# Mutating a minibinder against a Bacteroidota RNA methyltransferase

The binder covered a patch of an RNA methyltransferase from Bacteroidota, made up of a proline-containing loop, a strand bearing aromatic side chains, and charged residues on the neighboring helices and loops. All structures were predicted, and every verdict on binding was computed from them rather than measured.

Target sequence, possibly one domain of the protein: MRKLRTSELNRLTVEEYKNATQLPIAVVMDNVRSLNNVGSVFRTSDALKVEKIILCGITATPPNKEIHKTALGAEESVDWSYSENTEEAVRALQNEGWTVCCLEQVENSTSLLDFAPENGQKIAIVLGNEVKGVQQKVIDISDACIEIPQYGTKHSFNVSVSAGIVLWELFRKML

Starting binder, 68 residues: MVFDENGNFNPELRERYYKRYLKIVRELIEKHGGKDSERFRQAFLRLEKNFDYDAEYIKKLKKEFFGQ

The two are predicted to dock like this:
Amino acid sequence: MRKLRTSELNRLTVEEYKNATQLPIAVVMDNVRSLNNVGSVFRTSDALKVEKIILCGITATPPNKEIHKTALGAEESVDWSYSENTEEAVRALQNEGWTVCCLEQVENSTSLLDFAPENGQKIAIVLGNEVKGVQQKVIDISDACIEIPQYGTKHSFNVSVSAGIVLWELFRKML
Amino acid sequence: MVFDENGNFNPELRERYYKRYLKIVRELIEKHGGKDSERFRQAFLRLEKNFDYDAEYIKKLKKEFFGQ
Repeated sequence: MRKLRTSELNRLTVEEYKNATQLPIAVVMDNVRSLNNVGSVFRTSDALKVEKIILCGITATPPNKEIHKTALGAEESVDWSYSENTEEAVRALQNEGWTVCCLEQVENSTSLLDFAPENGQKIAIVLGNEVKGVQQKVIDISDACIEIPQYGTKHSFNVSVSAGIVLWELFRKML
Repeated sequence: MVFDENGNFNPELRERYYKRYLKIVRELIEKHGGKDSERFRQAFLRLEKNFDYDAEYIKKLKKEFFGQ
């Protein structure tokens, strides 16, 4: 087995990315505090051709040096917008035909293992605050909650790790 | 890249980001009933803390909406 050189990877340019068809996946960041988490979500979203990211409330926006350290330019390829209020962003997505799913541990959540998107379904994933999770008022108006099964001693995954797991699973299920 | 290896903002992207923030600020003004509302001013202060990448750009935004 040989490690490939960067020149052998056939990656899109920013312009090619913007002209390509993205997956019908959006990410909503509900008051995410860590700039590193924001940047990591951009990088993962670029890799999986996520359609857009909506940055809400206290969530920082590009351009930002700390976001750039983990996004590494992905903030220039993935479309993004800002909403002061996460509830408003969720309602706007629903009005555009998106199914909005919070990534949160709640009563009667759907396991990510059992989540089955329909063909062509537009799915928005809401990621929550590192301490508080997704706001209850956002959960209350969302279409579903998805839970990543956990079997260890900790209460939750890191936000950007959770994003990676859920976005990869959705990407795989939409292939 | 958005920032060079010294942490300096890429001037080629300045106009693109300025246009994005103009849109954000205009939406906040509309939402909160004008640029003189206290709610808009608080929302803008939160955004200003997130914009700490180009002081001249922030001055330009403030001049556009507040006259300095």

In each round, a script introduced mutations into the parent, meaning the best design up to that point, and the result was compared with that parent. Mutated positions always belong to the binder.

## Round 1: Y17V + Y53V

Tyr17, in the binder's first helix, lay against the target's Pro62, Pro63, Glu76 and Trp80 and hydrogen-bonded to Glu76. Tyr53, in a binder loop, also touched Pro63. Replacing both with valine was computed to be strongly unfavorable, and the prediction no longer placed the binder with confidence. Valine has neither the reach nor the broad face with which an aromatic ring covers proline, which may explain the loss, though the two mutations could not be separated.

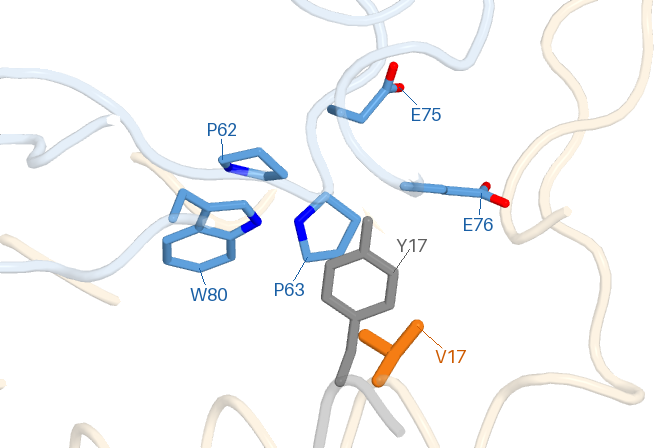
Y17V near the target's Pro62, Pro63, Glu75, Glu76 and Trp80, with the old side chain in gray, the new one in orange and target residues in blue. These views use one predicted model apiece and draw its polar contacts as dashes; the text follows the consensus of the predictions, so the two can differ.

## Round 2: F3R + R20N

The binder's loop residue Phe3 rested on the target's Pro63, Asn64, Lys65 and His68, while Arg20 in helix 1 lay along the target's Trp80. The pair of mutations was computed to be unfavorable. Again no reliable binding arrangement emerged. Arginine may have been a poor neighbor for the positive Lys65, or asparagine too short to cover the tryptophan.

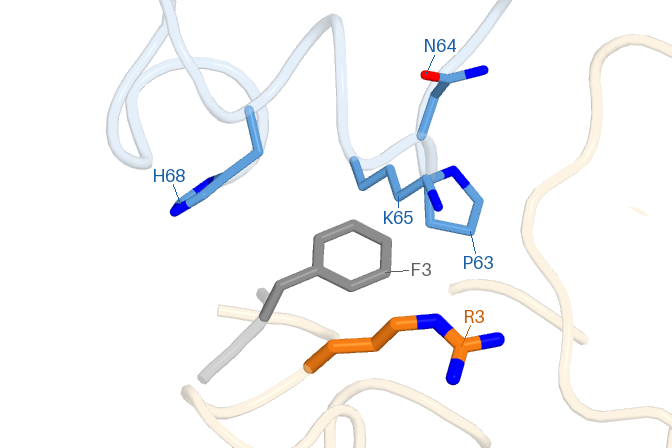
F3R beside the target's Pro63, Asn64, Lys65 and His68.

## Round 3: F9L + V25F

Phe9, in the same binder loop, touched the target's Pro63; Val25 in helix 1 had no lasting contact with the target. This combination was computed to be favorable and became the parent. Leu9 still met Pro63, so a ring was not required there, and Phe25 stayed off the interface. The binder's Met1 and Val2 even gave up some contacts, leaving the gain without an evident explanation.

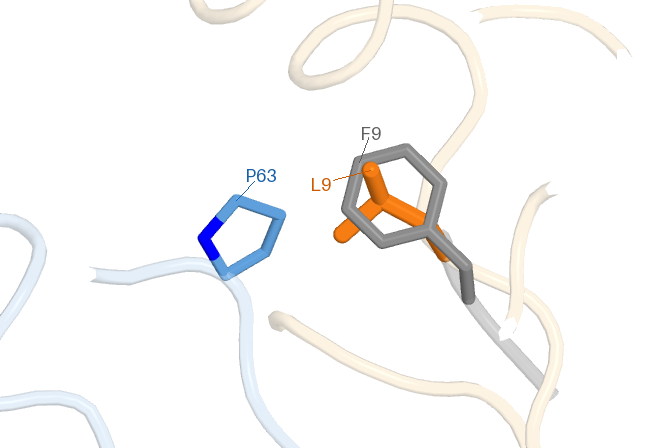
F9L next to the target's Pro63.

## Round 4: L9V + H32R

Leu9 sat against the target's Pro63, and His32 in helix 1 touched and hydrogen-bonded to the target's Glu84. The computed effect was unfavorable, so the parent stayed. Val9 kept the proline contact. Arg32 formed salt bridges with the target's Glu84 and Glu88, but the binder's Lys31 lost its bridge to Glu84. The arginine may have merely competed with its neighbor, or the smaller valine may have fitted less snugly.

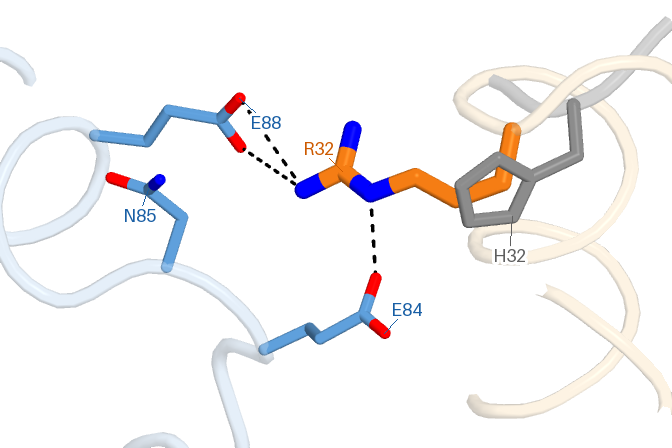
H32R with the target's Glu84, Asn85 and Glu88.

## Round 5: R20K + I29L

Arg20 lay on the target's Trp80 and hydrogen-bonded to its backbone, whereas Ile29, further along helix 1, made no regular target contact. These conservative mutations were computed to be favorable, and both were carried forward. Lys20 preserved the interactions of arginine, as suits another long chain with a donor at its tip, and Leu29 remained clear of the target. The binder's Phe51 gained contact with the target's Pro63 as Tyr17 left Trp80, so a small repacking may have helped.

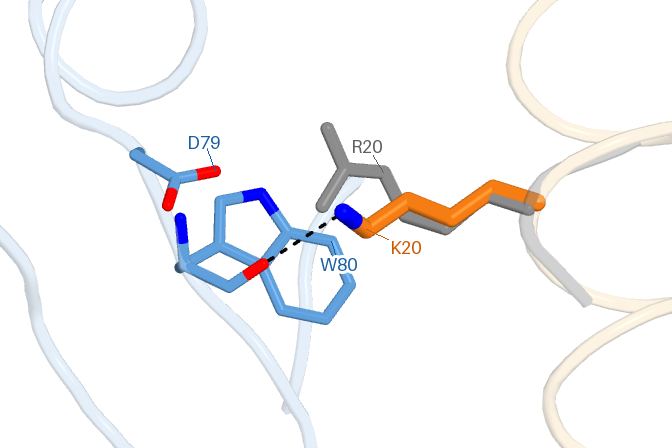
R20K alongside the target's Asp79 and Trp80.

## Round 6: N10T + G67I

Neither Asn10 nor Gly67, both in binder loops, engaged the target consistently. Mutating them was computed to be favorable, giving a new parent. The replacements did not engage it either. Elsewhere, the binder's Tyr53 settled onto the target's Pro63 as Phe3 left it, and the binder's Asn50 traded a hydrogen bond with the target's Asn64 for one to the backbone of its Gly57. Any benefit was presumably indirect, perhaps through the binder's conformation.

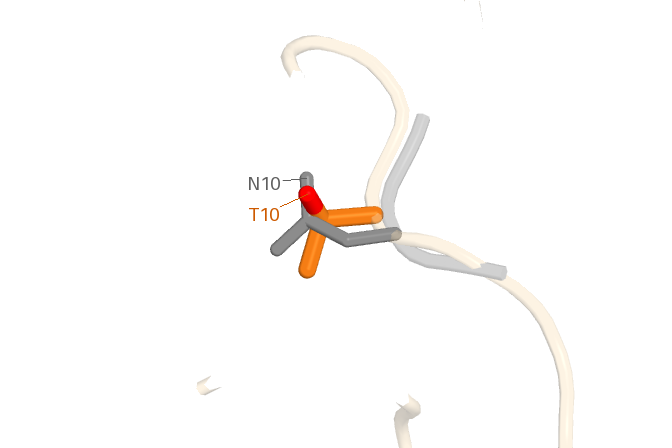
N10T, with no target residue near enough to be drawn.

## Round 7: V2L + L13K + Y57L

The binder's Val2 touched the target's His68, Leu13 in helix 1 leaned on the target's Glu76, and Tyr57 in helix 3 lacked a stable target contact. Together the mutations were computed to be favorable, and all were kept. Leu2 stayed on His68, the binder's Leu57 remained off the interface, and Lys13 made a salt bridge with Glu76. The binder's Asn50 also shifted to hydrogen-bond with the side chain and backbone of the target's Thr61. Giving a carboxylate a positive partner in place of a hydrocarbon was a plausible source of the gain, but it was not tested alone.

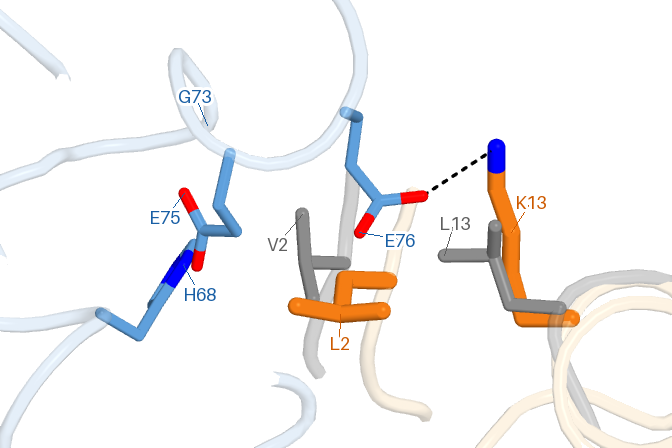
V2L and L13K with the target's His68, Gly73, Glu75 and Glu76.

## Round 8: Y21F + K31R + Y53E

Tyr21 in helix 1 covered the target's Pro62 and Pro63 and hydrogen-bonded to Thr61 and the Pro62 backbone. Lys31 paired with the target's Glu88, and Tyr53 lay against the target's Pro63 and Lys65 while bonding to the Pro63 backbone. This set was computed to be highly unfavorable. Phe21 touched Pro63 and Trp80 but had no hydroxyl for hydrogen bonding, and Glu53 lost hold of the target. Arg31 bridged both Glu84 and Glu88, which apparently could not offset the losses on the proline loop.

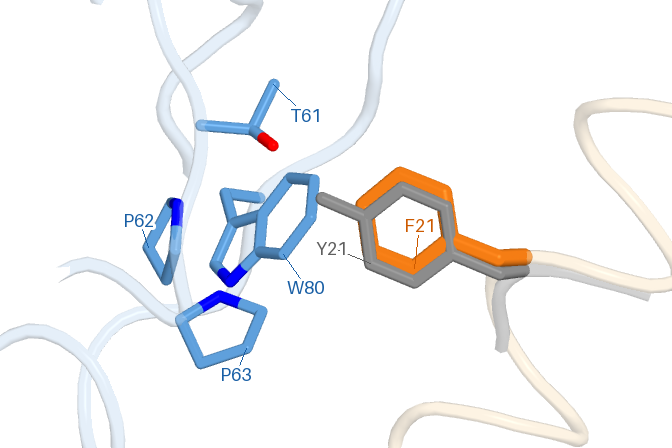
Y21F among the target's Thr61, Pro62, Pro63 and Trp80.

## Round 9: I24F + R46I

Ile24 in helix 1 contacted the target's Trp80 and Tyr82, and Arg46 in helix 2 formed a salt bridge with the target's Glu84. The outcome was computed to be very unfavorable. Phe24 retained only Tyr82, while Ile46 met the target's Gly57 and Ile58. The binder's Leu28 and His32 also lost interactions with Glu84. The bulky ring may have displaced helix 1, compounding the loss of positive charge near that glutamate.

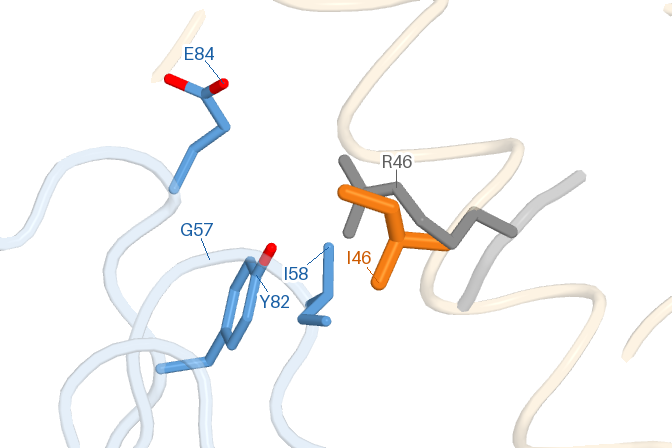
R46I near the target's Gly57, Ile58, Tyr82 and Glu84.

## Round 10: Y17H + Y53M

In the parent, Tyr17 spanned the target's Pro62, Pro63 and Glu76, hydrogen-bonding to the last, and Tyr53 held the target's Pro63 and Lys65. Histidine and methionine in their places were computed to be strongly unfavorable. His17 kept both prolines and the hydrogen bond, but Met53 made no persistent contact, and the binder's Asn50 lost its bond to the target's Thr61 backbone. That pattern suggested a cost at position 53, without excluding one from the smaller ring at 17.

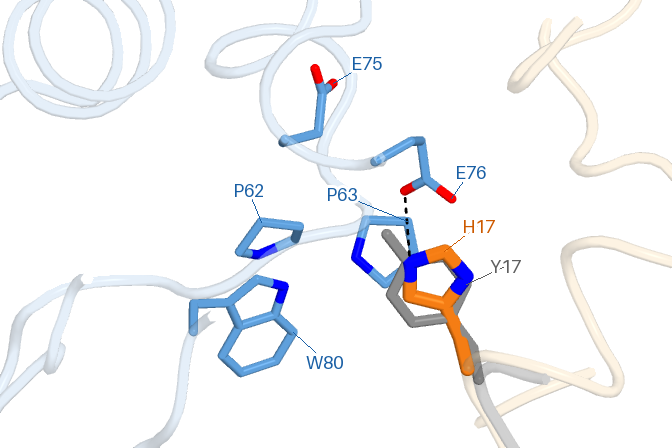
Y17H facing the target's Pro62, Pro63, Glu75, Glu76 and Trp80.

## Round 11: K31Y + L47Y

Lys31 had its salt bridge to the target's Glu88, and Leu47 in helix 2 rested against the target's Tyr82. Tyrosine at both sites was computed to be unfavorable by a wide margin. Tyr31 touched the target's Glu84, Asn85 and Glu88 but could not form an ion pair, and Tyr47 stayed on Tyr82. The binder's His32 lost its hydrogen bond to Glu84, and Asn50 loosened from the target's Thr61, suggesting that the larger rings disturbed the fit.

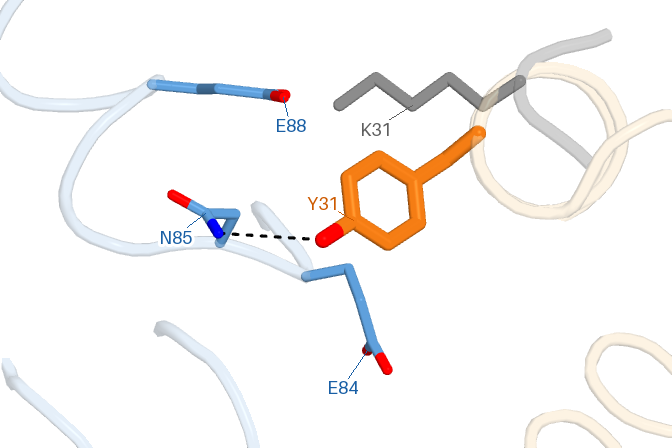
K31Y by the target's Glu84, Asn85 and Glu88.

## Round 12: Y21H + R46K

Tyr21 both covered the target's prolines and hydrogen-bonded to their loop, while Arg46 reached the target's Glu84. A large unfavorable change was computed for this pair. His21 retained only the bond to the Pro62 backbone, and Lys46 had no dependable target contact despite keeping the charge. The binder's Asn50 lost its hydrogen bonds to the target's Thr61 as well. Taken with round 8, this hinted that position 21 benefited from tyrosine's size and hydroxyl together.

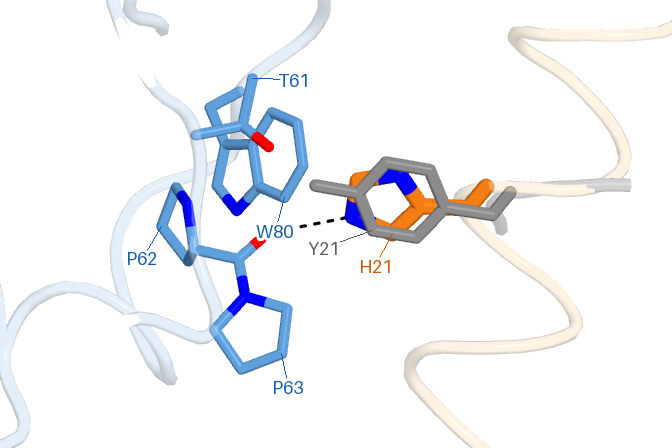
Y21H with the target's Thr61, Pro62, Pro63 and Trp80.

## Round 13: L2A + L47Y

Leu2 touched the target's His68, and Leu47 the target's Tyr82. The mutations were computed to be markedly unfavorable. Ala2 contacted the target's Glu76 instead of His68, and Tyr47 added a hydrogen bond to Tyr82. However, the binder's Tyr21 slipped off the target's Pro63, and Asn50 lost its bonds to Thr61. Both designs carrying L47Y weakened the hold on Thr61, consistent with crowding, although each had a second mutation.

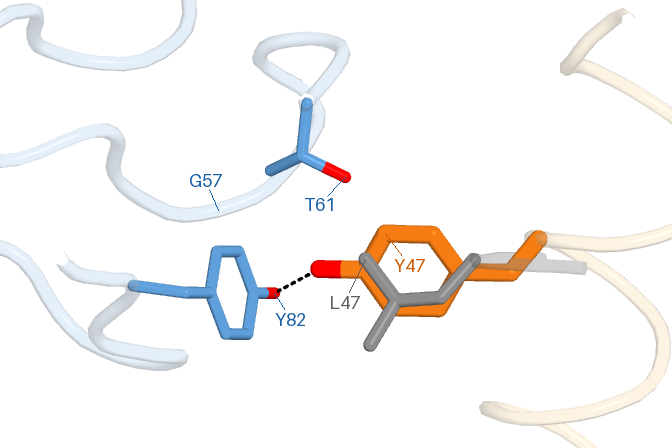
L47Y near the target's Gly57, Thr61 and Tyr82.

## Round 14: Y17I + Y53L

Tyr17 and Tyr53 both flanked the target's Pro63, hydrogen-bonding to its Glu76 and the Pro63 backbone, respectively. Aliphatic replacements were computed to be strongly unfavorable. Ile17 and Leu53 each touched only Pro63, and the binder's Tyr21 came away from both prolines. Hydrophobic contact alone seemed unable to replace the reach and hydrogen bonding of the tyrosine pair.

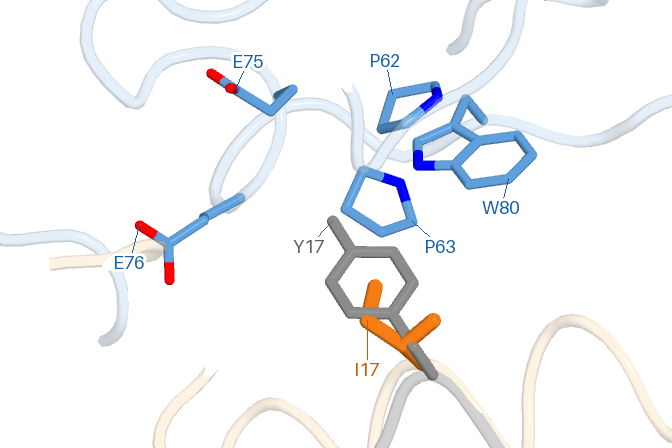
Y17I beside the target's Pro62, Pro63, Glu75, Glu76 and Trp80.

## Round 15: R16N + A43V

Arg16 in helix 1 sat near the target's similarly charged Lys18, and Ala43 in helix 2 just grazed the target's Glu84. The mutations were computed to be roughly neutral, and the parent was retained. Asn16 made no regular target contact, Val43 brushed the target's Tyr82 and Glu84, and the binder's Arg46 lost its salt bridge. Relief of repulsion may have balanced that loss, or neither may have mattered much.

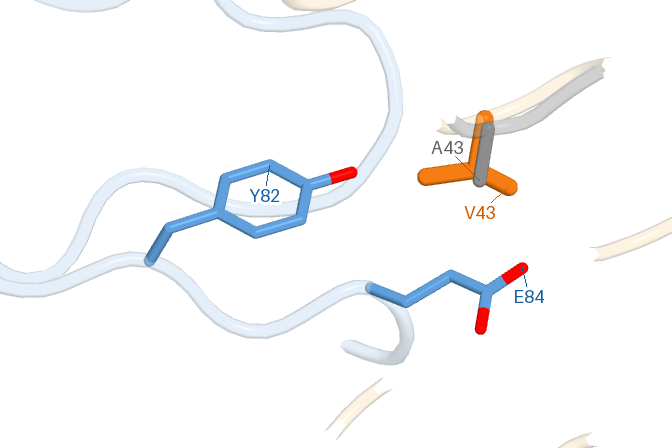
A43V next to the target's Tyr82 and Glu84.

## Round 16: E27D + I58T

The binder's Glu27 in helix 1 and Ile58 in helix 3 had no sustained contact with the target. Their replacement was computed to make essentially no difference, so the parent stood. Both new side chains also stayed off the interface, and the contacts gained by the binder's Leu2 and Asn50 brought no evident advantage.

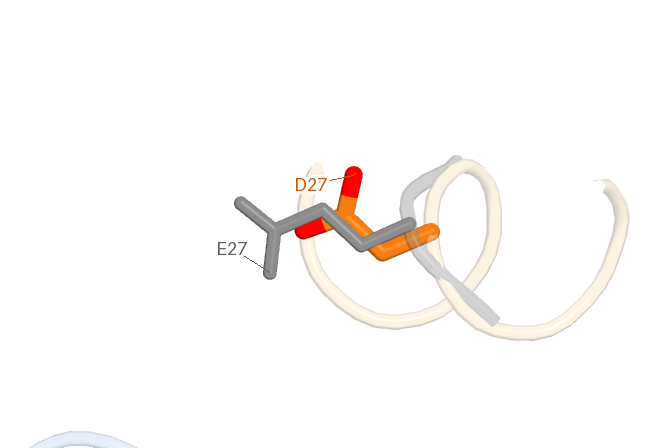
E27D, with no target residue within drawing distance.

## The final design

The best design came from round 7 and carried V2L + F9L + N10T + L13K + R20K + V25F + I29L + Y57L + G67I. It was computed to be far more favorable than the starting binder, with a confidently predicted interface.

Final sequence: MLFDENGNLTPEKRERYYKKYLKIFRELLEKHGGKDSERFRQAFLRLEKNFDYDAELIKKLKKEFFIQ

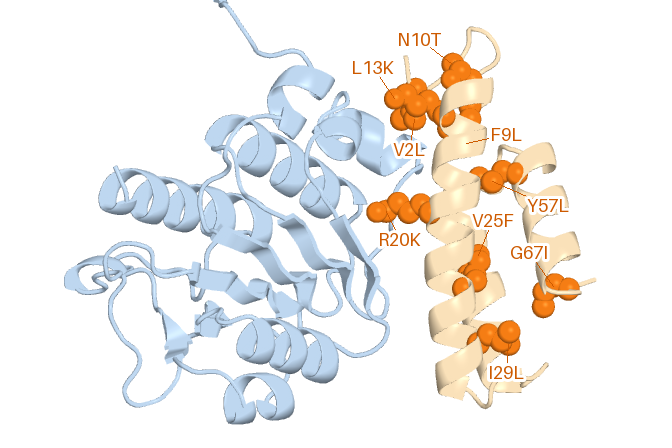
The whole final complex, with the target in pale blue, the binder in pale orange and side chains that differ from the start as orange spheres.

## What this target wants from a binder

The predictions favored surrounding the target's Thr61–Pro63 loop with rings that could also hydrogen-bond: the binder's Tyr17, Tyr21 and Tyr53. Every design that replaced any of them was computed to be much less favorable, though none was mutated alone. The binder's Leu9 and Phe51 added nonpolar cover on Pro63, Asn50 supplied polar contacts to Thr61 and Asn64, and Leu2 and Phe3 covered His68.

Along the target's Trp80 and Tyr82, the predictions favored a long hydrogen-bond donor at binder position 20 and medium-sized aliphatic residues at 24 and 47. The target's glutamates were matched by the binder's Lys13 at Glu76, Lys31 at Glu88, and His32 and Arg46 at Glu84, although the Arg46 bridge was once lost at no net computed cost.

The models argued against stripping rings or hydroxyls from the tyrosines and against aromatic bulk at positions 24 and 47. They also gave no reason to pursue extra salt bridges at the edge of the patch at the expense of contacts on the proline loop.